# A nanobody against an Actinomycetaceae antibiotic biosynthesis monooxygenase

A single leucine on a strand of this antibiotic biosynthesis monooxygenase from Actinomycetaceae drew both CDR2 and CDR3 of the starting nanobody. Nonpolar side chains gathered around it, and a CDR3 glycine paired with its backbone. All structures and binding effects described here came from computation, not measurement.

Target sequence: MTFVNICALSYPQGAEKMIEERFAHRAEMVDTMEGFRAFKLLRPVEGENRYYVVTEWESEEAFNKYMEWRDTRPDPAKQPQNTGMEITLMNFETVEDTEVAGK

Starting nanobody: EVQLVESGGGLVQAGGFLRLSCELRGSSRSLRNMAWFRQAPGKEREFVAGMFWGAFVSEFVKGRFTISRDNAKSTVYLQMSSLKPEDTAIYFCARLKNTGRIRDPNDYEYWGRGTQVTVSS

Predicted complex (target, then binder):
């Protein structure tokens, strides 16, 4: 069982490169955190119109420590402000031993 | 029990500054998913700023308001500058549910009692 956080990003048409560039650097930073398992940026193809930033962690505690660590980094006065972009945050636990294929 | 306590409101002249504080009290120590909303008389609550993956601000306060936090004090701050009469409202601190849209007040589960900000012309 792992903890999964998803940030679904609503974006205007034409912002695809900006979104992908913005989150490329974050992937490099997060993969050094204790308890980190995986990072994915999902580009919508069909059935969904938002990008998904997906991180997977050994536990919710590991994710919480990462979020606290991010907030202690220097230069909060120079931090870019996010305007115009809406996000939806979603949290999950993975389910082990799914028997979909095994009968 | 989780409690959100706002402070720092008051009366200020247009162009002035205020810093609002929201202290998180109770068993929860995480400042994750904290935001400020405001409500003027006769209007609905509207998103002002929040701290999630980063700092998010509404278009009407862009460049004037800054959100920050101090985890050691369990406190989130809203630094307000270049205040205008239309910024007059009750300002509420809130914390998002585990799942939700960050700008939708209906997706927030904990709310402070609010602090009044009045900006005179």
């Amino acid at each position: 069982m792992t903890f999964v956080n998803i940030c679904a990003l609503s974006y205007p048409q034409g912002a695809e490169k900006m979104i992908e560039e913005r989150f490329a650097h974050r992937a490099e930073m997060v993969d050094t955190m204790e308890g980190f398992r995986a990072f994915k940026l999902l580009r919508p193809v069909e059935g969904e119109n938002r990008y998904y930033v997906v991180t997977e962690w050994e536990s919710e505690e590991a994710f919480n420590k990462y979020m606290e660590w991010r907030d202690t980094r220097p230069d909060p006065a120079k931090q870019p402000q996010n305007t115009g972009m809406e996000i939806t945050l979603m949290n999950f636990e993975t389910v082990e031993d799914t028997e979909v294929a095994g009968k | 029990e989780v409690q959100l306590v706002e402070s720092g409101g008051g009366l200020v002249q247009a162009g002035g500054f205020l810093r609002l504080s929201c202290e998180l009290r109770g068993s929860s120590r995480s400042l994750r998913n904290m935001a400020w909303f405001r409500q003027a008389p006769g209007k609905e609550r509207e998103f002002v700023a929040g701290m999630f993956w980063g700092a998010f601000v509404s278009e009407f306060v862009k460049g004037r308001f800054t959100i920050s936090r101090d985890n050691a004090k369990s406190t989130v701050y809203l630094q307000m500058s270049s205040l205008k009469p239309e910024d007059t409202a009750i300002y509420f601190c809130a914390r998002l549910k585990n799942t939700g849209r960050i700008r939708d007040p209906n997706d927030y589960e904990y709310w402070g009692r609010g602090t009044q900000v009045t900006v005179s012309s």

Residues are numbered sequentially along each chain, without an antibody numbering scheme. Every mutation was in the nanobody, and each variant was compared with the parent sequence, meaning the best design at that point.

## The strand at target L89 and its neighbors

L96S lost to the parent sequence in predicted binding. In CDR3, L96 had packed against that leucine, target L89, and the serine variant could not be placed reliably. A small polar side chain probably left the leucine poorly covered.

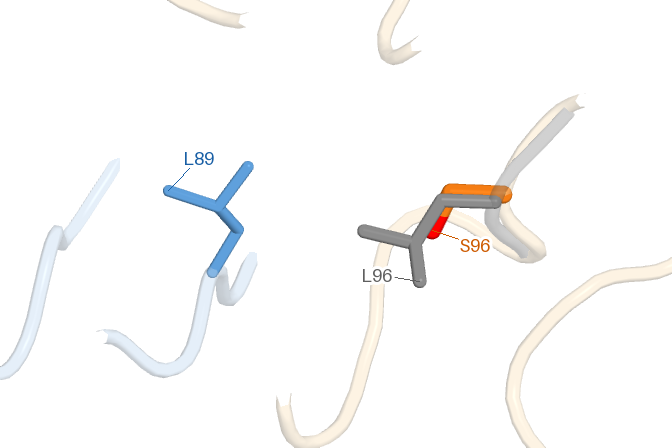
L96S laid onto the earlier pose beside target L89, with the old side chain gray, the new one orange and target residues blue. Each close-up shows one of several predicted models, with close polar atoms joined by dashes; the text goes by what most predictions agree on, which may be fewer bonds.

The G54H change was predicted to hurt binding. G54 in CDR2 had only grazed target R70, and histidine gave no dependable pose. Its rigid, polar ring may have been hard to accommodate, although the contacts did not show why.

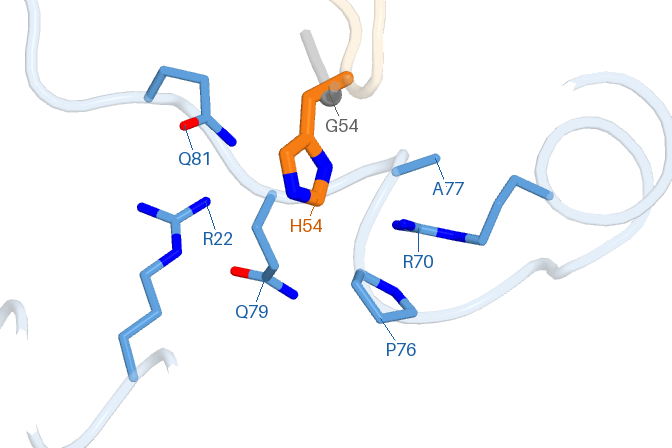
G54H with target R22, R70, P76 and Q81.

Modelling placed F52Y/E59D/G100S below the parent sequence. Nanobody F52 had rested on target L89, E59 had hydrogen-bonded to target T83, and G100 had paired with the L89 backbone. The variant's position was uncertain, and the added hydroxyl, shorter acid and lost glycine could not be judged separately.

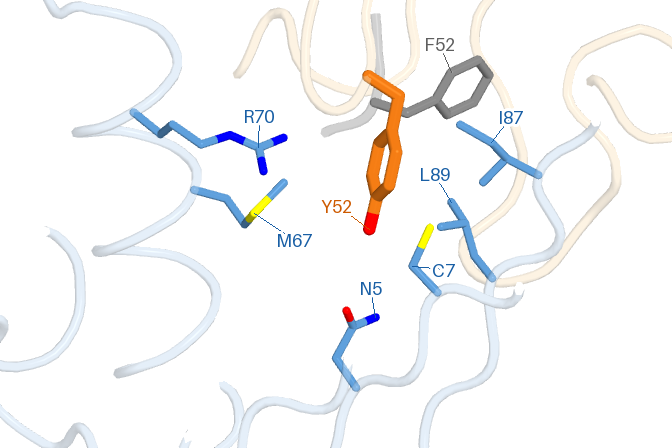
F52Y with target C7, R70, I87 and L89.

N33G/G100E was expected to impair binding. N33 in CDR1 had scarcely met target L89, whereas G100 made a backbone hydrogen bond to it. No convincing complex emerged. The lost glycine was the likelier cause, but it was not isolated, and the starting sequence remained the parent.

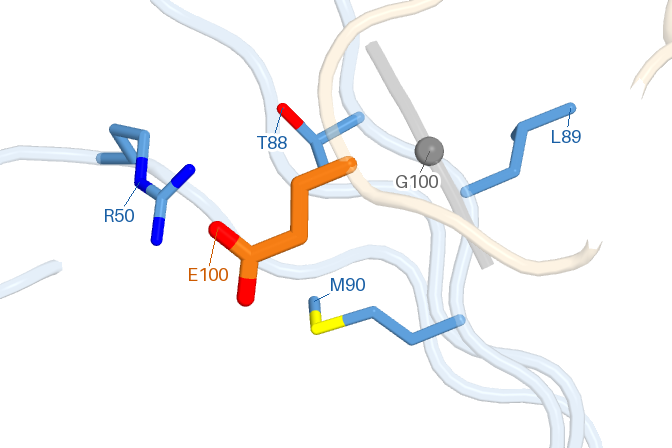
G100E laid onto the earlier pose near target T88, L89 and M90.

## The patch around target C7 and the adjoining strand

With W53L/R103S, the modelled complex seemed far more tightly bound, and this became the parent sequence. In CDR2, W53 had packed on target C7 and made a backbone hydrogen bond to R70. Leucine kept C7 and also reached target F23, R26, V53 and I87, suggesting that a smaller side chain settled better into this largely nonpolar patch. In CDR3, R103 had bonded to the target M85 backbone and lain against E86, while serine hydrogen-bonded to E86 through both backbone and side chain.

The whole pose shifted as well. Nanobody R32 traded target E60 and F63 for M67, F52 left target L89, and framework R69 gained a salt bridge to target D75. Neither mutation could be credited alone.

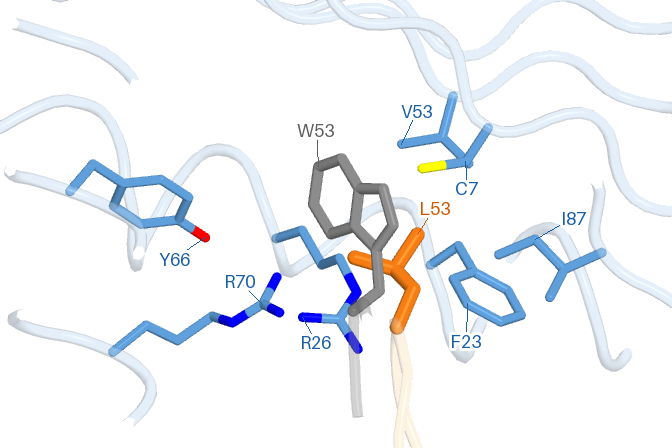
W53L among target C7, F23, R26, V53 and I87.

Upon T99Y/G100V, the complex was predicted to form much less readily. Nanobody T99 had lain across target L89, M90 and N91, next to the backbone bond made by G100. The variant had no trustworthy pose, perhaps because two bulkier residues crowded this close approach to the strand.

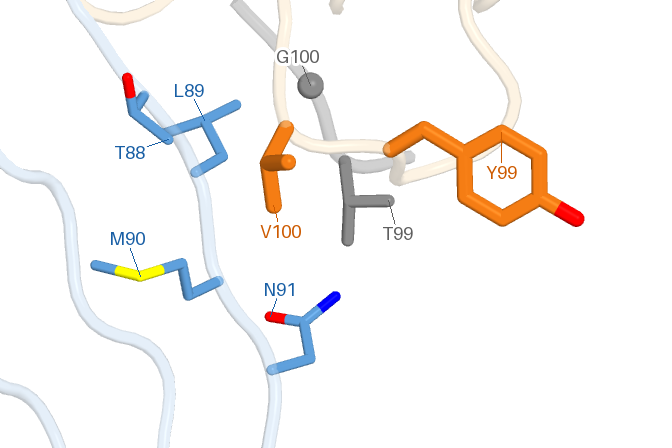
T99Y/G100V beside target T88, L89, M90 and N91.

F52N/G54H fell far behind the parent sequence in predicted binding. Nanobody F52 now packed on target I87, and G54 lightly brushed target N82. The variant could not be positioned with confidence. Either the loss of an aromatic contact or the histidine, already unfavorable in the earlier pose, could have been responsible.

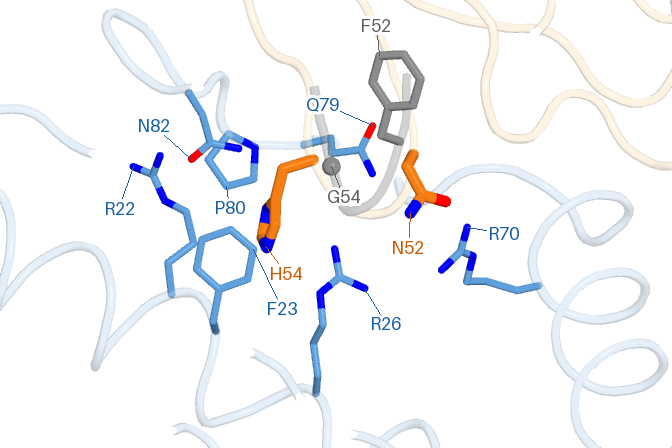
F52N/G54H laid onto the earlier pose near target R22, F23, R70 and N82.

The G54L change helped predicted binding and was carried forward. Where glycine had offered almost nothing, leucine packed against target R22 and F23, and nanobody F56 exchanged target N82 for E86. There was evidently room for a side chain in this pose. Leucine probably suited the phenyl ring and the arginine's hydrocarbon stem better than a polar ring would.

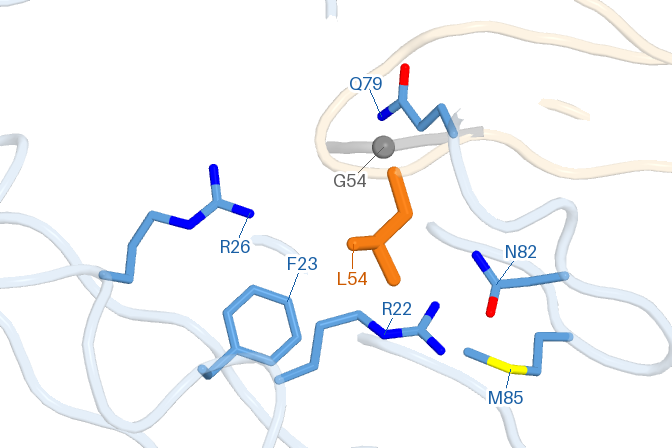
G54L with target R22, F23, R26 and N82.

## The helix around target D71

S30T/R32Q/R101T ranked above the parent sequence in the modelling and replaced it. In CDR1, S30 had only packed on target E68, while threonine added hydrogen bonds to D71 and the M67 backbone. R32 had packed and backbone-bonded at target D71, whereas glutamine packed on M67 and R70 and hydrogen-bonded to R70 and D71. A neutral amide can both donate and accept, which plausibly suited these oppositely charged neighbors.

In CDR3, T101 kept its packing on target E86 but exchanged the arginine's salt bridge for a hydrogen bond to T88. Nanobody R69 also lost its salt bridges to target D71 and D75, so the three mutations together gained despite having fewer charge pairs.

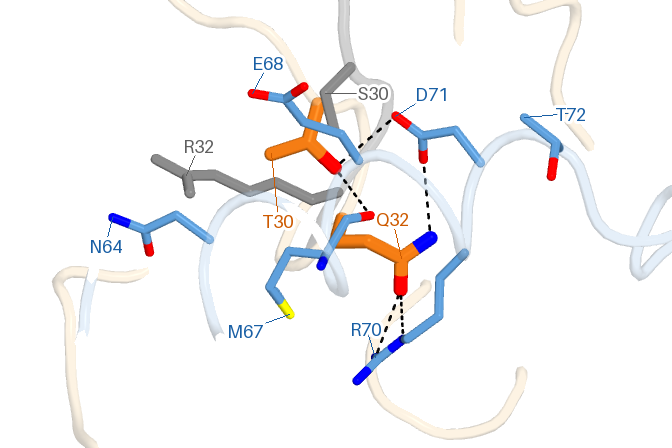
S30T/R32Q against target M67, E68, R70 and D71.

Q32L/I102V was computed to weaken binding. Leucine at 32 retained target M67 but could not make the glutamine's hydrogen bonds to R70 and D71, and nanobody T30 lost its bonds too. Valine at 102 kept the packing and backbone pairing with target I87 but no longer reached E86. Either loss may have mattered, and the return of the nanobody R69 salt bridges did not compensate.

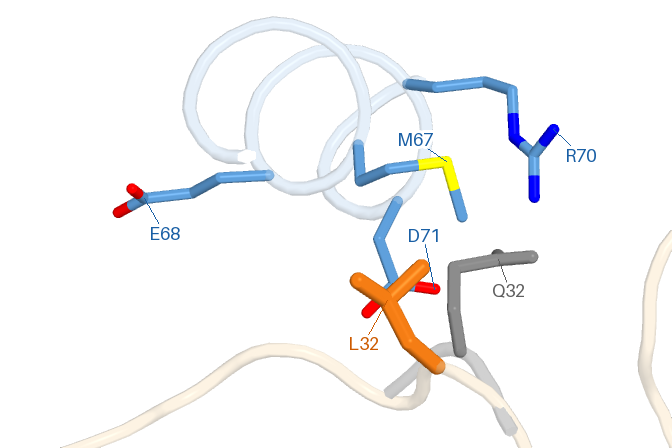
Q32L with target M67, E68, R70 and D71.

## The loop at target N82 and the strand beyond it

With A55L, the modelled complex seemed just as tightly bound, so the parent sequence stayed. Leucine preserved the backbone hydrogen bonds from this CDR2 position to target N82 and added packing on P76, Q79 and Q81. Small contacts were lost elsewhere, and the extra surface brought no net benefit.

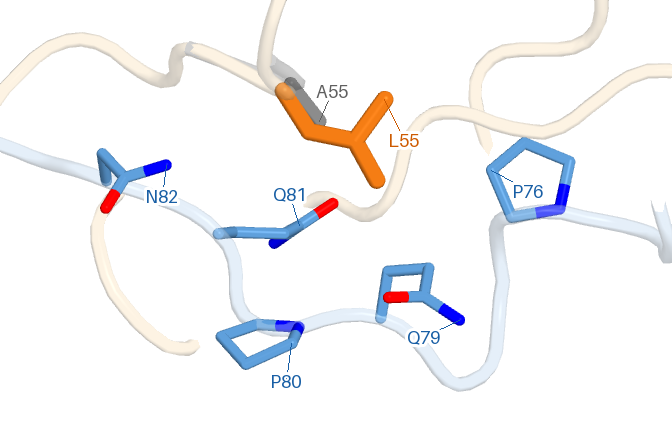
A55L with target P76, Q79, Q81 and N82.

Upon V57Y, the complex was expected to form less readily. Like valine, tyrosine packed on target Q81 and paired with the N82 backbone. However, nanobody A55 lost its backbone pairing with N82, and K62 lost target T83. The larger ring may have disturbed how CDR2 lay along this loop.

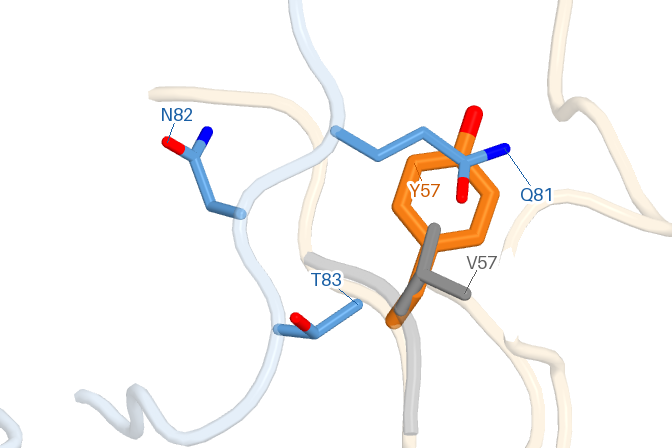
V57Y beside target Q81, N82 and T83.

L54M tied with the parent sequence in predicted binding and was not kept. Methionine held target F23 and N82 but gave up R22, while nanobody L53 gained a backbone bond to target R70. A flexible nonpolar side chain reaching F23 appeared to be enough.

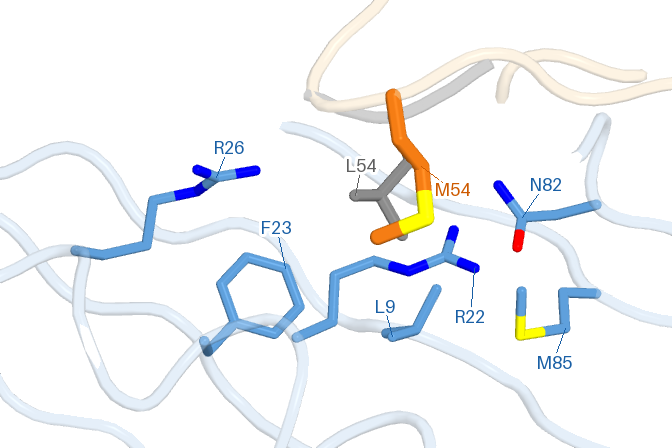
L54M with target R22, F23 and N82.

The T99M change hurt predicted binding. Threonine had packed across target L89, M90 and N91, whereas methionine made only glancing contact with L89 and N91. A compact, branched side chain seemed to sit against the strand better than a long one.

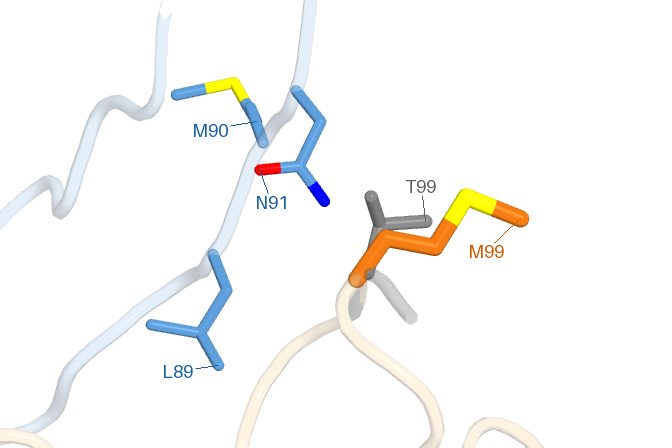
T99M beside target L89, M90 and N91.

The prediction put V57Q/G100R far below the parent sequence. Nanobody V57 and G100 had each made a backbone pairing, with target N82 and L89 respectively, and no reliable pose survived their replacement. Both anchors may have been disturbed, but their shares could not be separated.

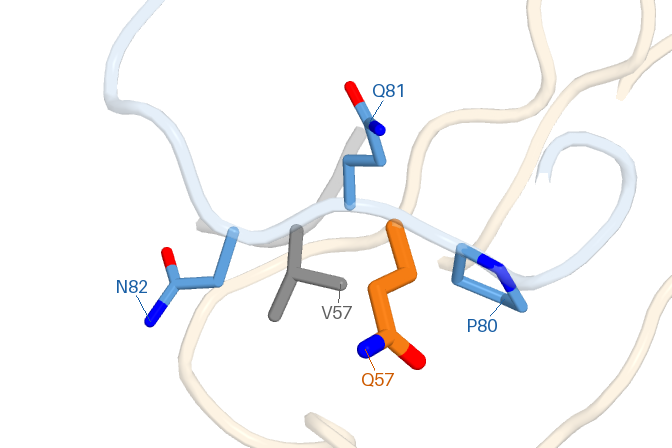
V57Q near target P80, Q81 and N82.

I102M was predicted to improve binding, and it became the parent sequence. Methionine made the same contacts as isoleucine, packing on target E86 and I87 and pairing with the I87 backbone. Nearby, nanobody S103 gained a backbone bond to target E86 and F56 regained target N82, while L53, L54 and F56 each shed some packing. An unbranched side chain may have let CDR3 settle better, but the contacts did not clearly explain the gain.

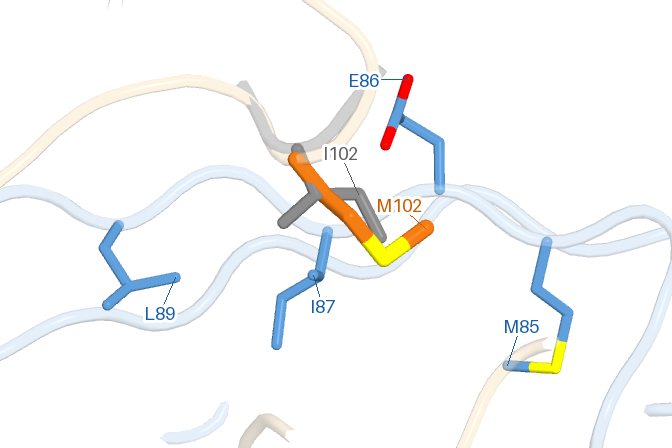
I102M with target M85, E86, I87 and L89.

With A55S, binding was predicted to be about as tight, and alanine was retained. Serine lost the packing on target P76 but kept the backbone bonds to N82. As with leucine, the main chain seemed to matter more than the side chain.

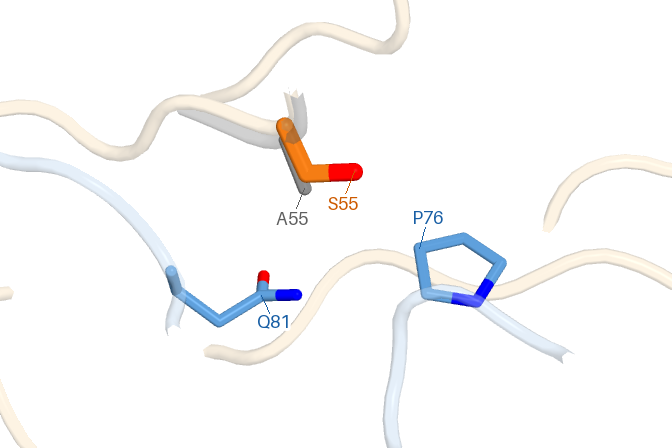
A55S near target P76 and Q81.

Upon R29K/T99V, the complex was predicted to form about as readily, and neither mutation was kept. Lysine in CDR1 packed on target E68 as arginine had. Valine matched threonine's contacts with target L89, M90 and N91, suggesting that shape mattered more there than the hydroxyl.

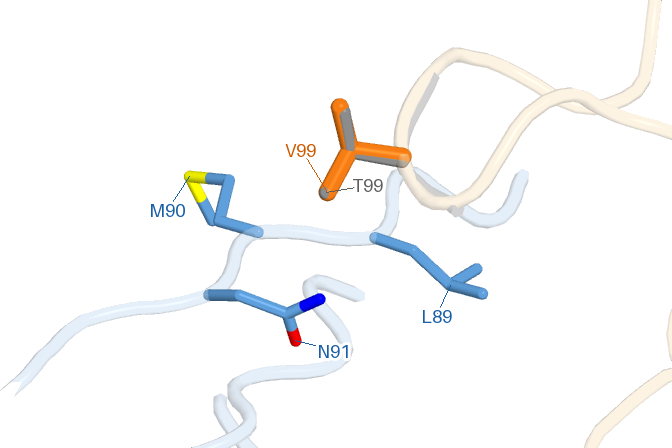
T99V beside target L89, M90 and N91.

## The interface as a whole

The best design carried S30T/R32Q/W53L/G54L/R101T/I102M/R103S. Its predicted binding was far better than that of the start, and its interface was modelled with confidence.

Final nanobody: EVQLVESGGGLVQAGGFLRLSCELRGSSRTLQNMAWFRQAPGKEREFVAGMFLLAFVSEFVKGRFTISRDNAKSTVYLQMSSLKPEDTAIYFCARLKNTGTMSDPNDYEYWGRGTQVTVSS

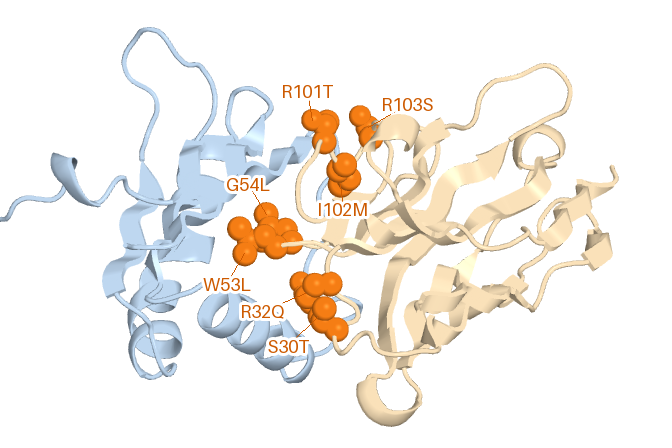
The final complex, with the target pale blue, the nanobody pale orange and side chains differing from the start as orange spheres.

The predictions favored a nanobody anchored by backbone hydrogen bonds, from positions 55 and 57 to target N82 and from 100 and 102 to target L89 and I87. Around these anchors they favored leucine at 53 in the target C7/F23 patch, leucine or methionine at 54, leucine at 96, threonine or valine at 99, and methionine at 102. Position 55 was permissive. Neutral hydrogen-bonding residues at 30 and 32 suited the target helix at R70 and D71, as did those at 101 and 103 beside target E86 and T88, although all of these, like L53, arrived in combinations.

The predictions disfavored serine at 96, histidine at 54, tyrosine at 57 and methionine at 99. Every variant that replaced F52 or G100, or made position 32 nonpolar, also fared worse. Those mutations were never tested alone, so keeping F52, G100 and Q32 remained the cautious choice.